Interviewer: The target here is a restriction endonuclease from *Candidatus* Fermentithermobacillaceae bacterium, possibly one domain of it, and the binder is a nanobody. The site poses a mixed problem. Greasy F73, A132, L134 and I155 lie among charged R76, R97, D98, E165 and R172, so a binder must bury oily side chains without stranding the charges. Both chains are numbered sequentially, not by an antibody scheme.

Target sequence: MPDIDMSWFWKGTWEAFVVMVKYMWWLFPLALLRPFCEWIFDQLQRERDLKLGLTDVDRMDGVRFEEWLANFFRVRGYRVKTTPRTGDYGVDLVLERDGQKTVVQAKRWKGSVGVSAIQEIYAGKTHYGAGAALVITNSRFTFEARRLAKSTGVILWDRNTLRAELQNDKKRSTAERAQPRPERNPGSIHPSSMRSLNGRVKR

Starting nanobody, the first baseline: EVQLVESGGGLVQAGGSLRLSCAASGSTSNIYAMGWYRQAPGKQRVVVASINNIGNTEYSNSVKGRFTISRDNAKNTVYLQMNSLKPEDTAVYYCWLLTEGLYLYWGQGTQVTVSS

This is the structural model for those sequences.
């Protein structure tokens, strides 16, 4: 084959390469976008935790965490009984509302909560004759704890769940302050009360 | 927010049967349990039956063997089949729903009257 002058070919491919590099330098900011967005998300979540009081929960001992949770549920309208420290089968709180009984185990913890908490509260559920069992932590659960909870019907509140429930309480509190009168829970209205309300709601 | 709509109540003679149903609508993710309670005139509300998210059922002793609770997860609907009704079963029957967040929602109630 005769020699082909490739200089014009390399010149064109080099120009295309230079143009592509000019556009590709935009990829460096895009590569940093993910860690920057993660950093911003972490800062916003930390501010939310501060407003919700979760950072204060992290500093509590276990007894104070139980008291804090007892108040949390009392604000939600539960009758809350704390258990004696001896022979309670891992039950820290007993919640009662409208004939519903729930046993609660509270774990203020730095590490993951394991299967033993699930085993204890399940036995406690039976001992107290409760319809539901709940384990609450300011931290997280192990994979095996989550698997056992799913098979036993034990409810788990990890830190993310606790944050969400605190956010829900703030929304309800803000809505109640914005209304002229306290609003009743719609699900608690008797049929006879609804007839009276229908006569008045027309206005 | 969750809304519960009961149906199936009414008047029935002793020994008869009724089937109550309760459909849940709205934000129905994370349902832990559904069930029924009743309130007779001048008495406190008592739990009648429940069914949880893994299918476990519980009944009060006064209705065990006569009432059957069931659940259709696809429709988020709970049913109470009430057989061998007695005048003592006369009450307002309320559907309830418990979420994994421990929010408890109630229906409007349906009257069940059992005549002798």
């Amino acid at each position: 084959m005769p020699d082909i002058d490739m200089s014009w070919f390399w010149k064109g491919t080099w120009e295309a390469f230079v143009v592509m590099v000019k556009y590709m330098w935009w990829l460096f900011p895009l590569a940093l976008l993910r860690p920057f967005c993660e950093w911003i998300f972490d800062q916003l979540q930390r501010e939310r935790d501060l407003k919700l009081g979760l950072t204060d929960v992290d500093r509590m001992d276990g007894v104070r965490f139980e008291e804090w949770l007892a108040n949390f549920f009392r604000v939600r309208g539960y009758r809350v009984k704390t258990t004696p420290r001896t022979g309670d089968y891992g039950v820290d709180l007993v919640l009662e509302r409208d004939g519903q009984k729930t046993v609660v185990q509270a774990k203020r913890w730095k590490g993951s909560v394991g299967v033993s908490a699930i085993q204890e509260i399940y036995a406690g559920k039976t001992h107290y004759g409760a319809g539901a069992a709940l384990v609450i932590t300011n931290s997280r659960f192990t994979f095996e704890a989550r698997r056992l909870a799913k098979s036993t019907g034990v409810i788990l509140w990890d830190r993310n769940t606790l944050r969400a429930e605190l956010q829900n309480d703030k929304k309800r509190s803000t809505a109640e302050r914005a209304q002229p009168r306290p609003e009743r829970n719609p699900g608690s209205i008797h049929p006879s009360s609804m007839r009276s309300l229908n006569g008045r709601v027309k206005r | 927010e969750v809304q519960l709509v009961e149906s199936g109540g009414g008047l029935v003679q002793a020994g008869g049967s009724l089937r109550l149903s309760c459909a849940a609508s709205g934000s129905t993710s994370n349902i832990y349990a559904m069930g029924w309670y009743r309130q007779a005139p001048g008495k406190q509300r008592v739990v009648v039956a429940s069914i949880n998210n893994i299918g476990n059922t519980e009944y009060s002793n006064s209705v065990k063997g006569r009432f059957t609770i069931s659940r259709d997860n696809a429709k988020n609907t709970v049913y109470l089949q009430m057989n061998s009704l007695k005048p003592e079963d006369t009450a307002v029957y309320y559907c309830w729903l418990l979420t994994e967040g421990l929010y408890l929602y109630w229906g409007q109630g349906t009257q069940v009257t059992v005549s002798s």

Designer: One caution: the structures are computed, and so are the shifts in binding, which come from a model judging predicted interfaces. Nothing here is measured.

Interviewer: The first candidate carries two replacements, G101->H and L104->I, both in CDR3. What do the old residues do?

Designer: G101's backbone hydrogen-bonds to target R76, and L104 packs against target D98. Predicted affinity stays about level, so the baseline is kept. H101 now hydrogen-bonds to and packs on target E165, while I104 moves to Q100. The pose shifts, and binder Y103 loses its contacts with R76. Gains and losses probably offset each other.

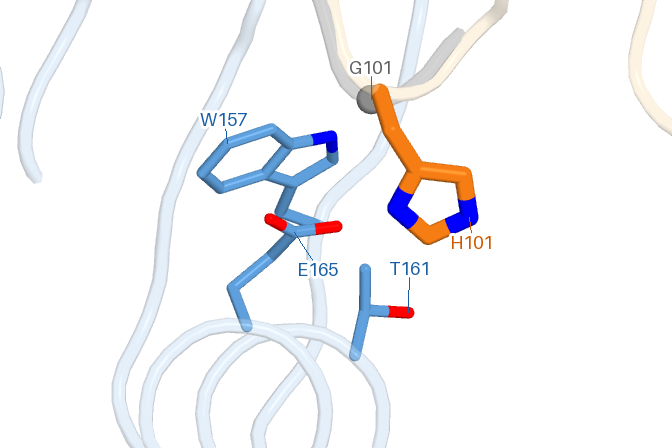
G101->H, with the old side chain in gray, the new one in orange and target residues W157, T161 and E165 in blue. Throughout, dashed lines are the polar contacts of just the one model drawn; some don't hold up in repeat predictions, and the text doesn't count them.

Interviewer: Next, I54->M in CDR2, alone. What does I54 touch?

Designer: It packs on target T152. The replacement is predicted to impair binding, so I54 stays. M54 rests on K150 instead, and V47 in the framework loses its contact with G99. The longer, more flexible side chain probably gives up a snug contact for a looser one.

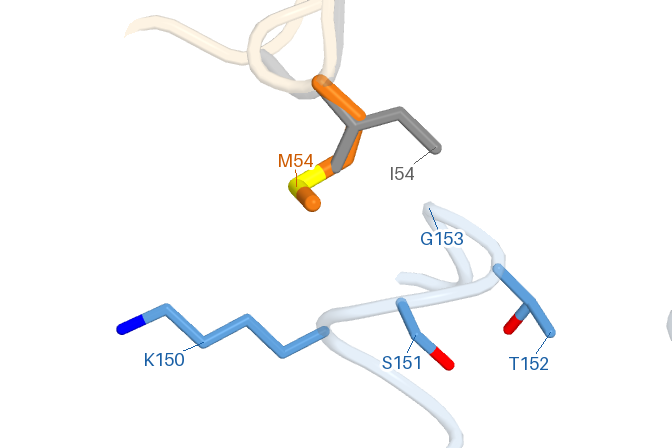
I54->M beside target residues K150, S151, T152 and G153.

Interviewer: Then Y32->I in CDR1 together with W96->S in CDR3.

Designer: Y32 packs on target A132 and I155, and its side chain hydrogen-bonds to the backbone of G153. W96 packs on Q100. This pair is expected to be a far weaker binder, and the baseline stands. The model offers no placement it trusts, so there are no new contacts to read. Both replacements remove an aromatic ring, which may be the trouble, but the pair can't say which loss matters more.

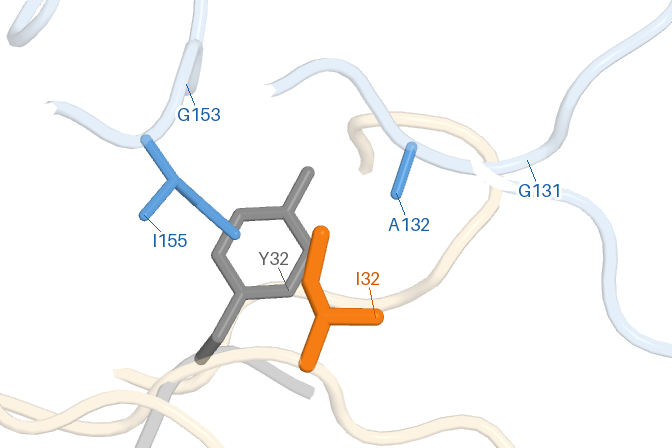
Y32->I near target residues G131, A132, G153 and I155.

Interviewer: Another CDR3 pair: L102->W and L104->Y.

Designer: L102 sits among target F73, T102 and L134, and its backbone hydrogen-bonds to Y78. L104 packs on D98. The candidate comes out far behind in the prediction and is dropped. Its interface isn't reliably placed. Two bulky rings may be too large for the space the leucines fill, though the blame can't be divided.

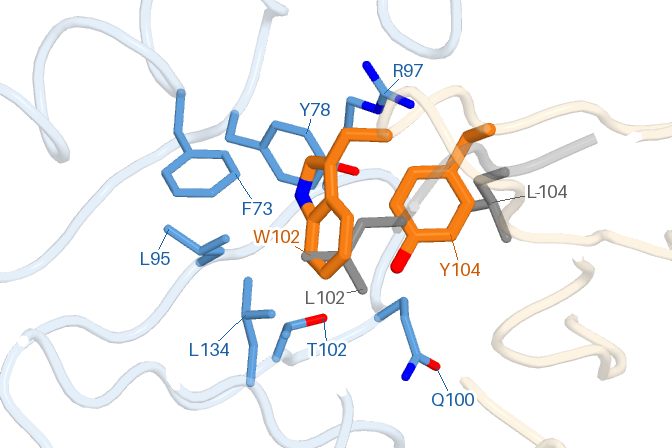
L102->W and L104->Y among target residues F73, Y78, L95, R97, Q100, T102 and L134.

Interviewer: Now Y32->W with Y103->K. What is Y103's role?

Designer: Y103 hydrogen-bonds to target R76 and E165 and packs on R76 and R172, while Y32 holds the A132, I155 and G153 contacts. Predicted affinity falls sharply, and both tyrosines stay. No dependable pose emerges. K103 would bring positive charge close to two arginines, a plausible handicap, but W32 could be equally to blame.

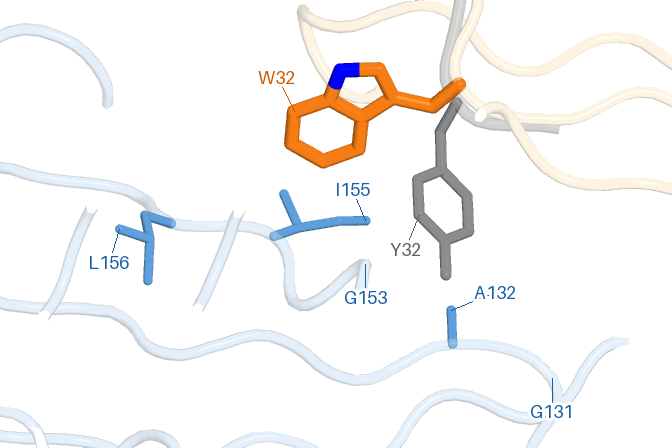
Y32->W, laid onto the baseline's pose, with target residues G131, A132, G153, I155 and L156.

Interviewer: Back to position 101, with G101->L alone. The glycine offers only that backbone bond to R76.

Designer: This one is predicted to improve binding, and L101 joins the baseline. The leucine packs on target W157 and E165. The pose shifts, and Y103 no longer packs on R76. Greasy contact with W157 probably outweighs what is lost.

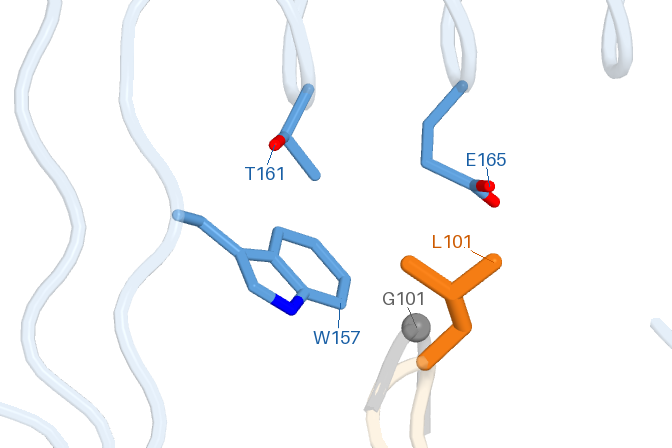
G101->L beside target residues W157, T161 and E165.

Interviewer: With L101 in place, I54->M is tried again. I54 now packs on T152 and G153.

Designer: The replacement is again expected to reduce affinity, so I54 remains. M54 packs on S151 and G153 but not on T152, and that missing contact may be the cost.

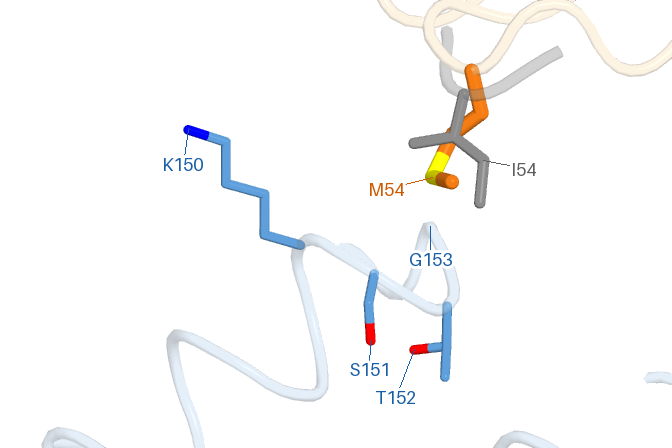
I54->M on the L101 baseline, with target residues K150, S151, T152 and G153.

Interviewer: The same loop, with N53->H and I54->T. N53 makes only slight contact with G153.

Designer: The pair comes out behind in the prediction, and neither replacement is kept. H53 does pack on G153, but T54 has only marginal contact with K150, S151 and G153. The shorter, more polar threonine likely gives up greasy contact that H53 doesn't repay.

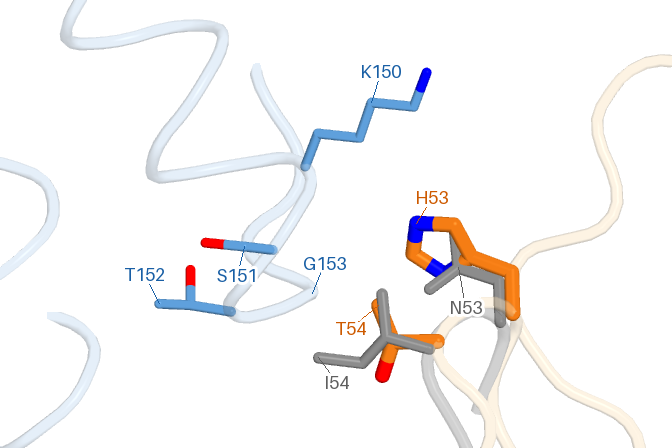
N53->H and I54->T near target residues K150, S151, T152 and G153.

Interviewer: Next, Y32->F and L101->F together. Y32 still has its hydrogen bond to the backbone of G153, and L101 packs on W157 and E165.

Designer: The candidate is predicted to impair binding severely, so the baseline holds. The model finds no convincing arrangement. F32 keeps the ring but lacks the hydroxyl, so the lost hydrogen bond is a fair suspect. The bulkier F101 is another.

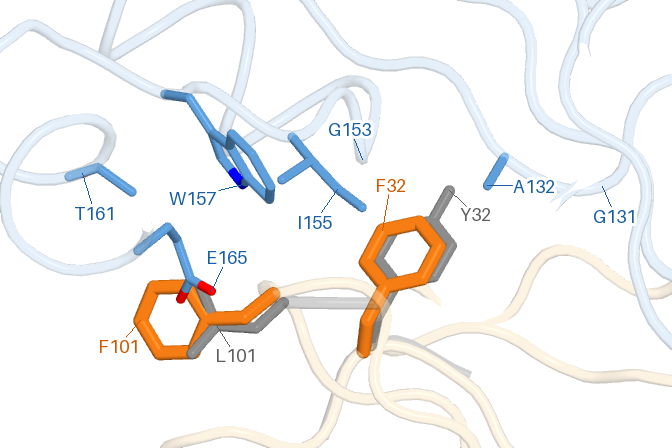
Y32->F and L101->F with target residues G131, A132, G153, I155, W157, T161 and E165.

Interviewer: I54->M returns, now alongside L104->S. L104 packs on D98 and Q100.

Designer: This pair is expected to be a stronger binder, and both replacements enter the baseline. M54 packs on S151, T152 and G153, and S104 hydrogen-bonds to target R97. The pose shifts, costing L102's contact with T102 and Y32's bond to G153. M54 alone fell behind twice, so the gain seems to depend on S104 or on the combination. S104 isn't tested by itself.

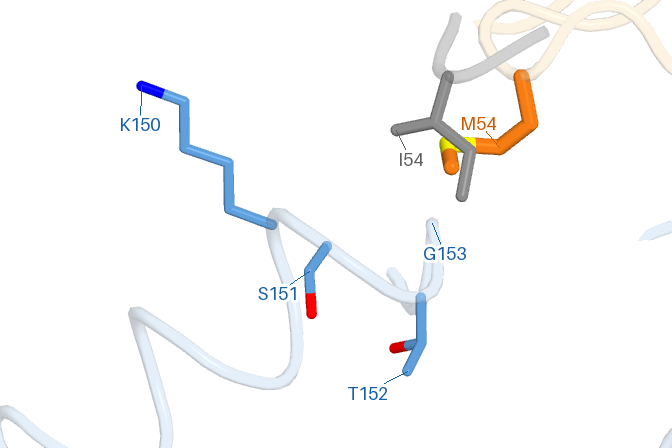
I54->M, from the candidate that also carries L104->S, with target residues K150, S151, T152 and G153.

Interviewer: L101->I is a subtle one: same atoms, different branching. L101 packs on W157 and E165.

Designer: Predicted affinity falls, and the leucine stays. I101 keeps E165 but loses W157, and Y103 loses its hydrogen bond to R76. The side chain's shape, not just its greasiness, seems to matter here.

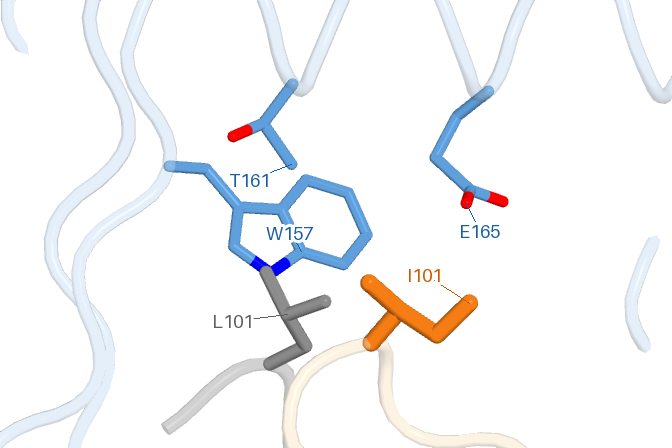
L101->I beside target residues W157, T161 and E165.

Interviewer: Y32->L and W96->L come next. What does Y32 do in this newer pose?

Designer: Its side chain hydrogen-bonds to the backbone of target G131, and it still packs on A132 and I155. W96 packs on Q100. The candidate is expected to bind far more weakly, so both aromatics are retained. Again the model commits to no pose. Leucine is greasy but can't make tyrosine's hydrogen bond, which may count here, though W96 changes too.

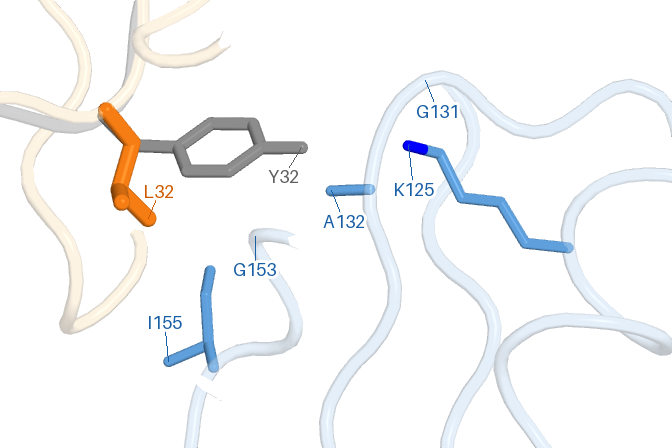
Y32->L, laid onto the baseline's pose, with target residues K125, G131, A132, G153 and I155.

Interviewer: Then Y32->M with Y103->R. Y103 hydrogen-bonds to R76 and E165 and packs on E165.

Designer: It comes out far behind in the prediction, and the baseline is unchanged. This time the contacts are visible. M32 still packs on A132 and I155 but loses the bond to G131. R103 forms a salt bridge with E165 but no longer bonds to R76. The pose shifts, and M54 and L101 each lose a contact. One salt bridge apparently doesn't make up for the tyrosines' mixed contacts.

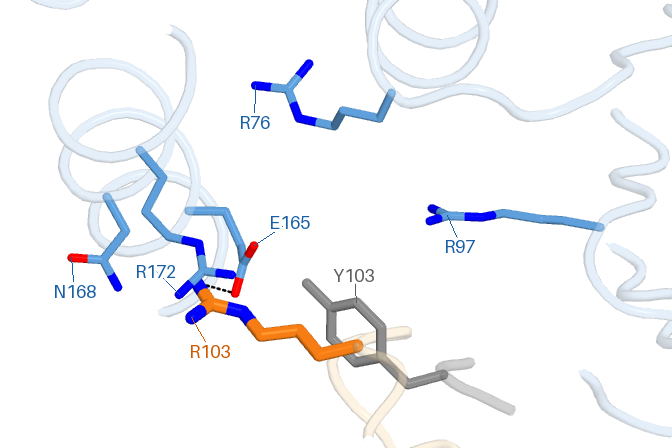
Y103->R near target residues R76, R97, E165, N168 and R172.

Interviewer: S50->T in CDR2 with Y103->P. S50 only grazes Q100.

Designer: The pair is predicted to weaken binding greatly and isn't carried forward. It has no trustworthy pose. P103 can't supply the side-chain hydrogen bonds Y103 gives R76 and E165, so it is the likelier culprit, but this candidate alone doesn't prove it.

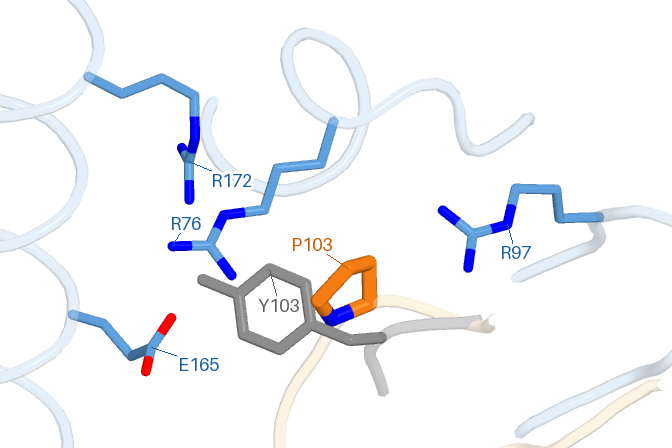
Y103->P, laid onto the baseline's pose, with target residues R76, R97, E165 and R172.

Interviewer: E58->Y, also in CDR2. Does E58 touch the target?

Designer: Not steadily. The prediction barely moves, and E58 stays. Y58 finds no steady contact either, which fits a neutral result.

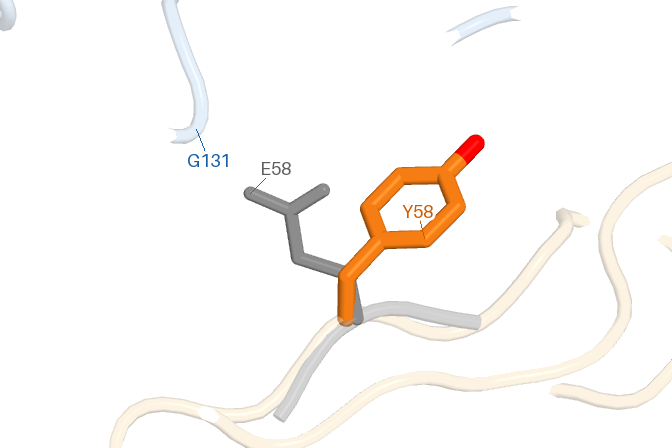
E58->Y, with target residue G131.

Interviewer: Finally for CDR2, S50->T and E58->N together.

Designer: The pair is expected to enhance affinity, and both replacements are kept. Yet T50 only grazes Q100, as S50 did, and N58 makes no steady contact. The contacts don't explain the gain, and the two aren't separated.

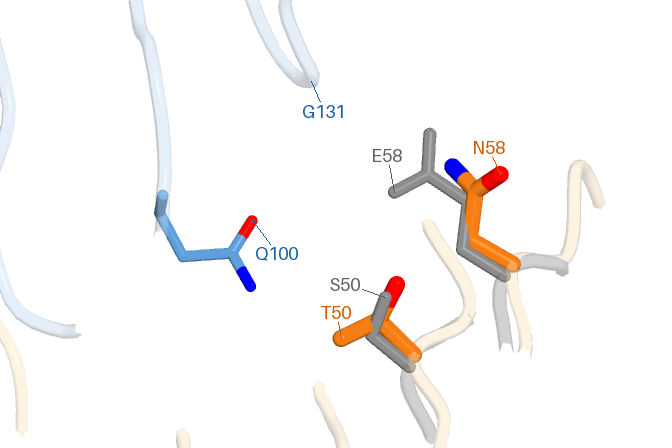
S50->T and E58->N, with target residues Q100 and G131.

Interviewer: And Y32->R with L102->E? L102 now packs on F73, with its backbone hydrogen-bonding to Y78 and R97.

Designer: Predicted affinity drops steeply, and the baseline survives. No credible pose appears. Both replacements put charge where the baseline has greasy contacts, E102 against F73 and R32 against A132 and I155, which is a likely penalty.

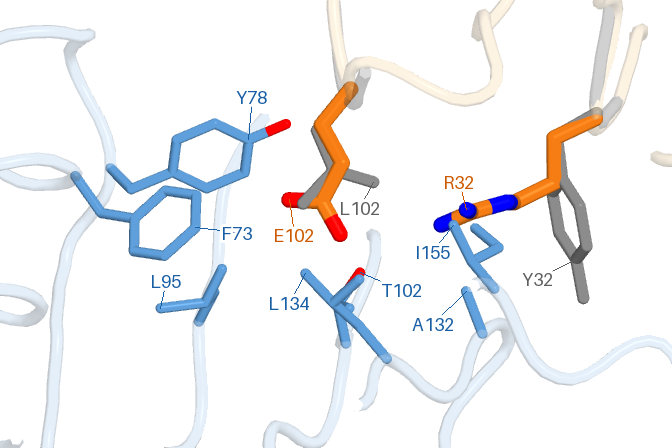
Y32->R and L102->E, laid onto the baseline's pose, with target residues F73, Y78, L95, T102, A132, L134 and I155.

Interviewer: So which design finishes as the overall best?

Designer: The one carrying T50, M54, N58, L101 and S104. It is predicted to bind far better than the start, with a confidently placed interface.

Final sequence: EVQLVESGGGLVQAGGSLRLSCAASGSTSNIYAMGWYRQAPGKQRVVVATINNMGNTNYSNSVKGRFTISRDNAKNTVYLQMNSLKPEDTAVYYCWLLTELLYSYWGQGTQVTVSS

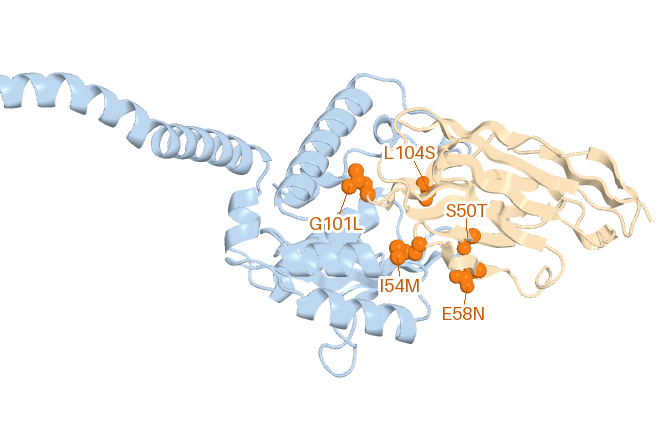
The whole final complex, with the target in pale blue, the binder in pale orange and the side chains that differ from the start as orange spheres.

Interviewer: What does this target want from a binder?

Designer: The predictions favor tyrosine at 32, with a ring for A132 and I155 and a hydroxyl for a backbone hydrogen bond. I, W, F, L, M and R all fall far behind there, though always beside a second replacement. They also favor tyrosine at 103, between R76 and E165, where K, R and P fare badly, again in pairs.

Position 101 gives the cleanest lesson: leucine, packed on W157, beats both glycine and isoleucine in single replacements. At 102, a medium-sized greasy side chain suits F73; candidates with bulky W or charged E there do poorly, but each has a partner. W96 packs on Q100, but its own importance stays open, because it changes only alongside Y32.

At 54, methionine is favored only together with S104, whose hydrogen bond to R97 suits a polar patch. T50 and N58 help as a pair, for reasons the contacts don't show. Above all, avoid putting charge against the greasy patch, or trading a tyrosine that both packs and hydrogen-bonds for a side chain that does only one.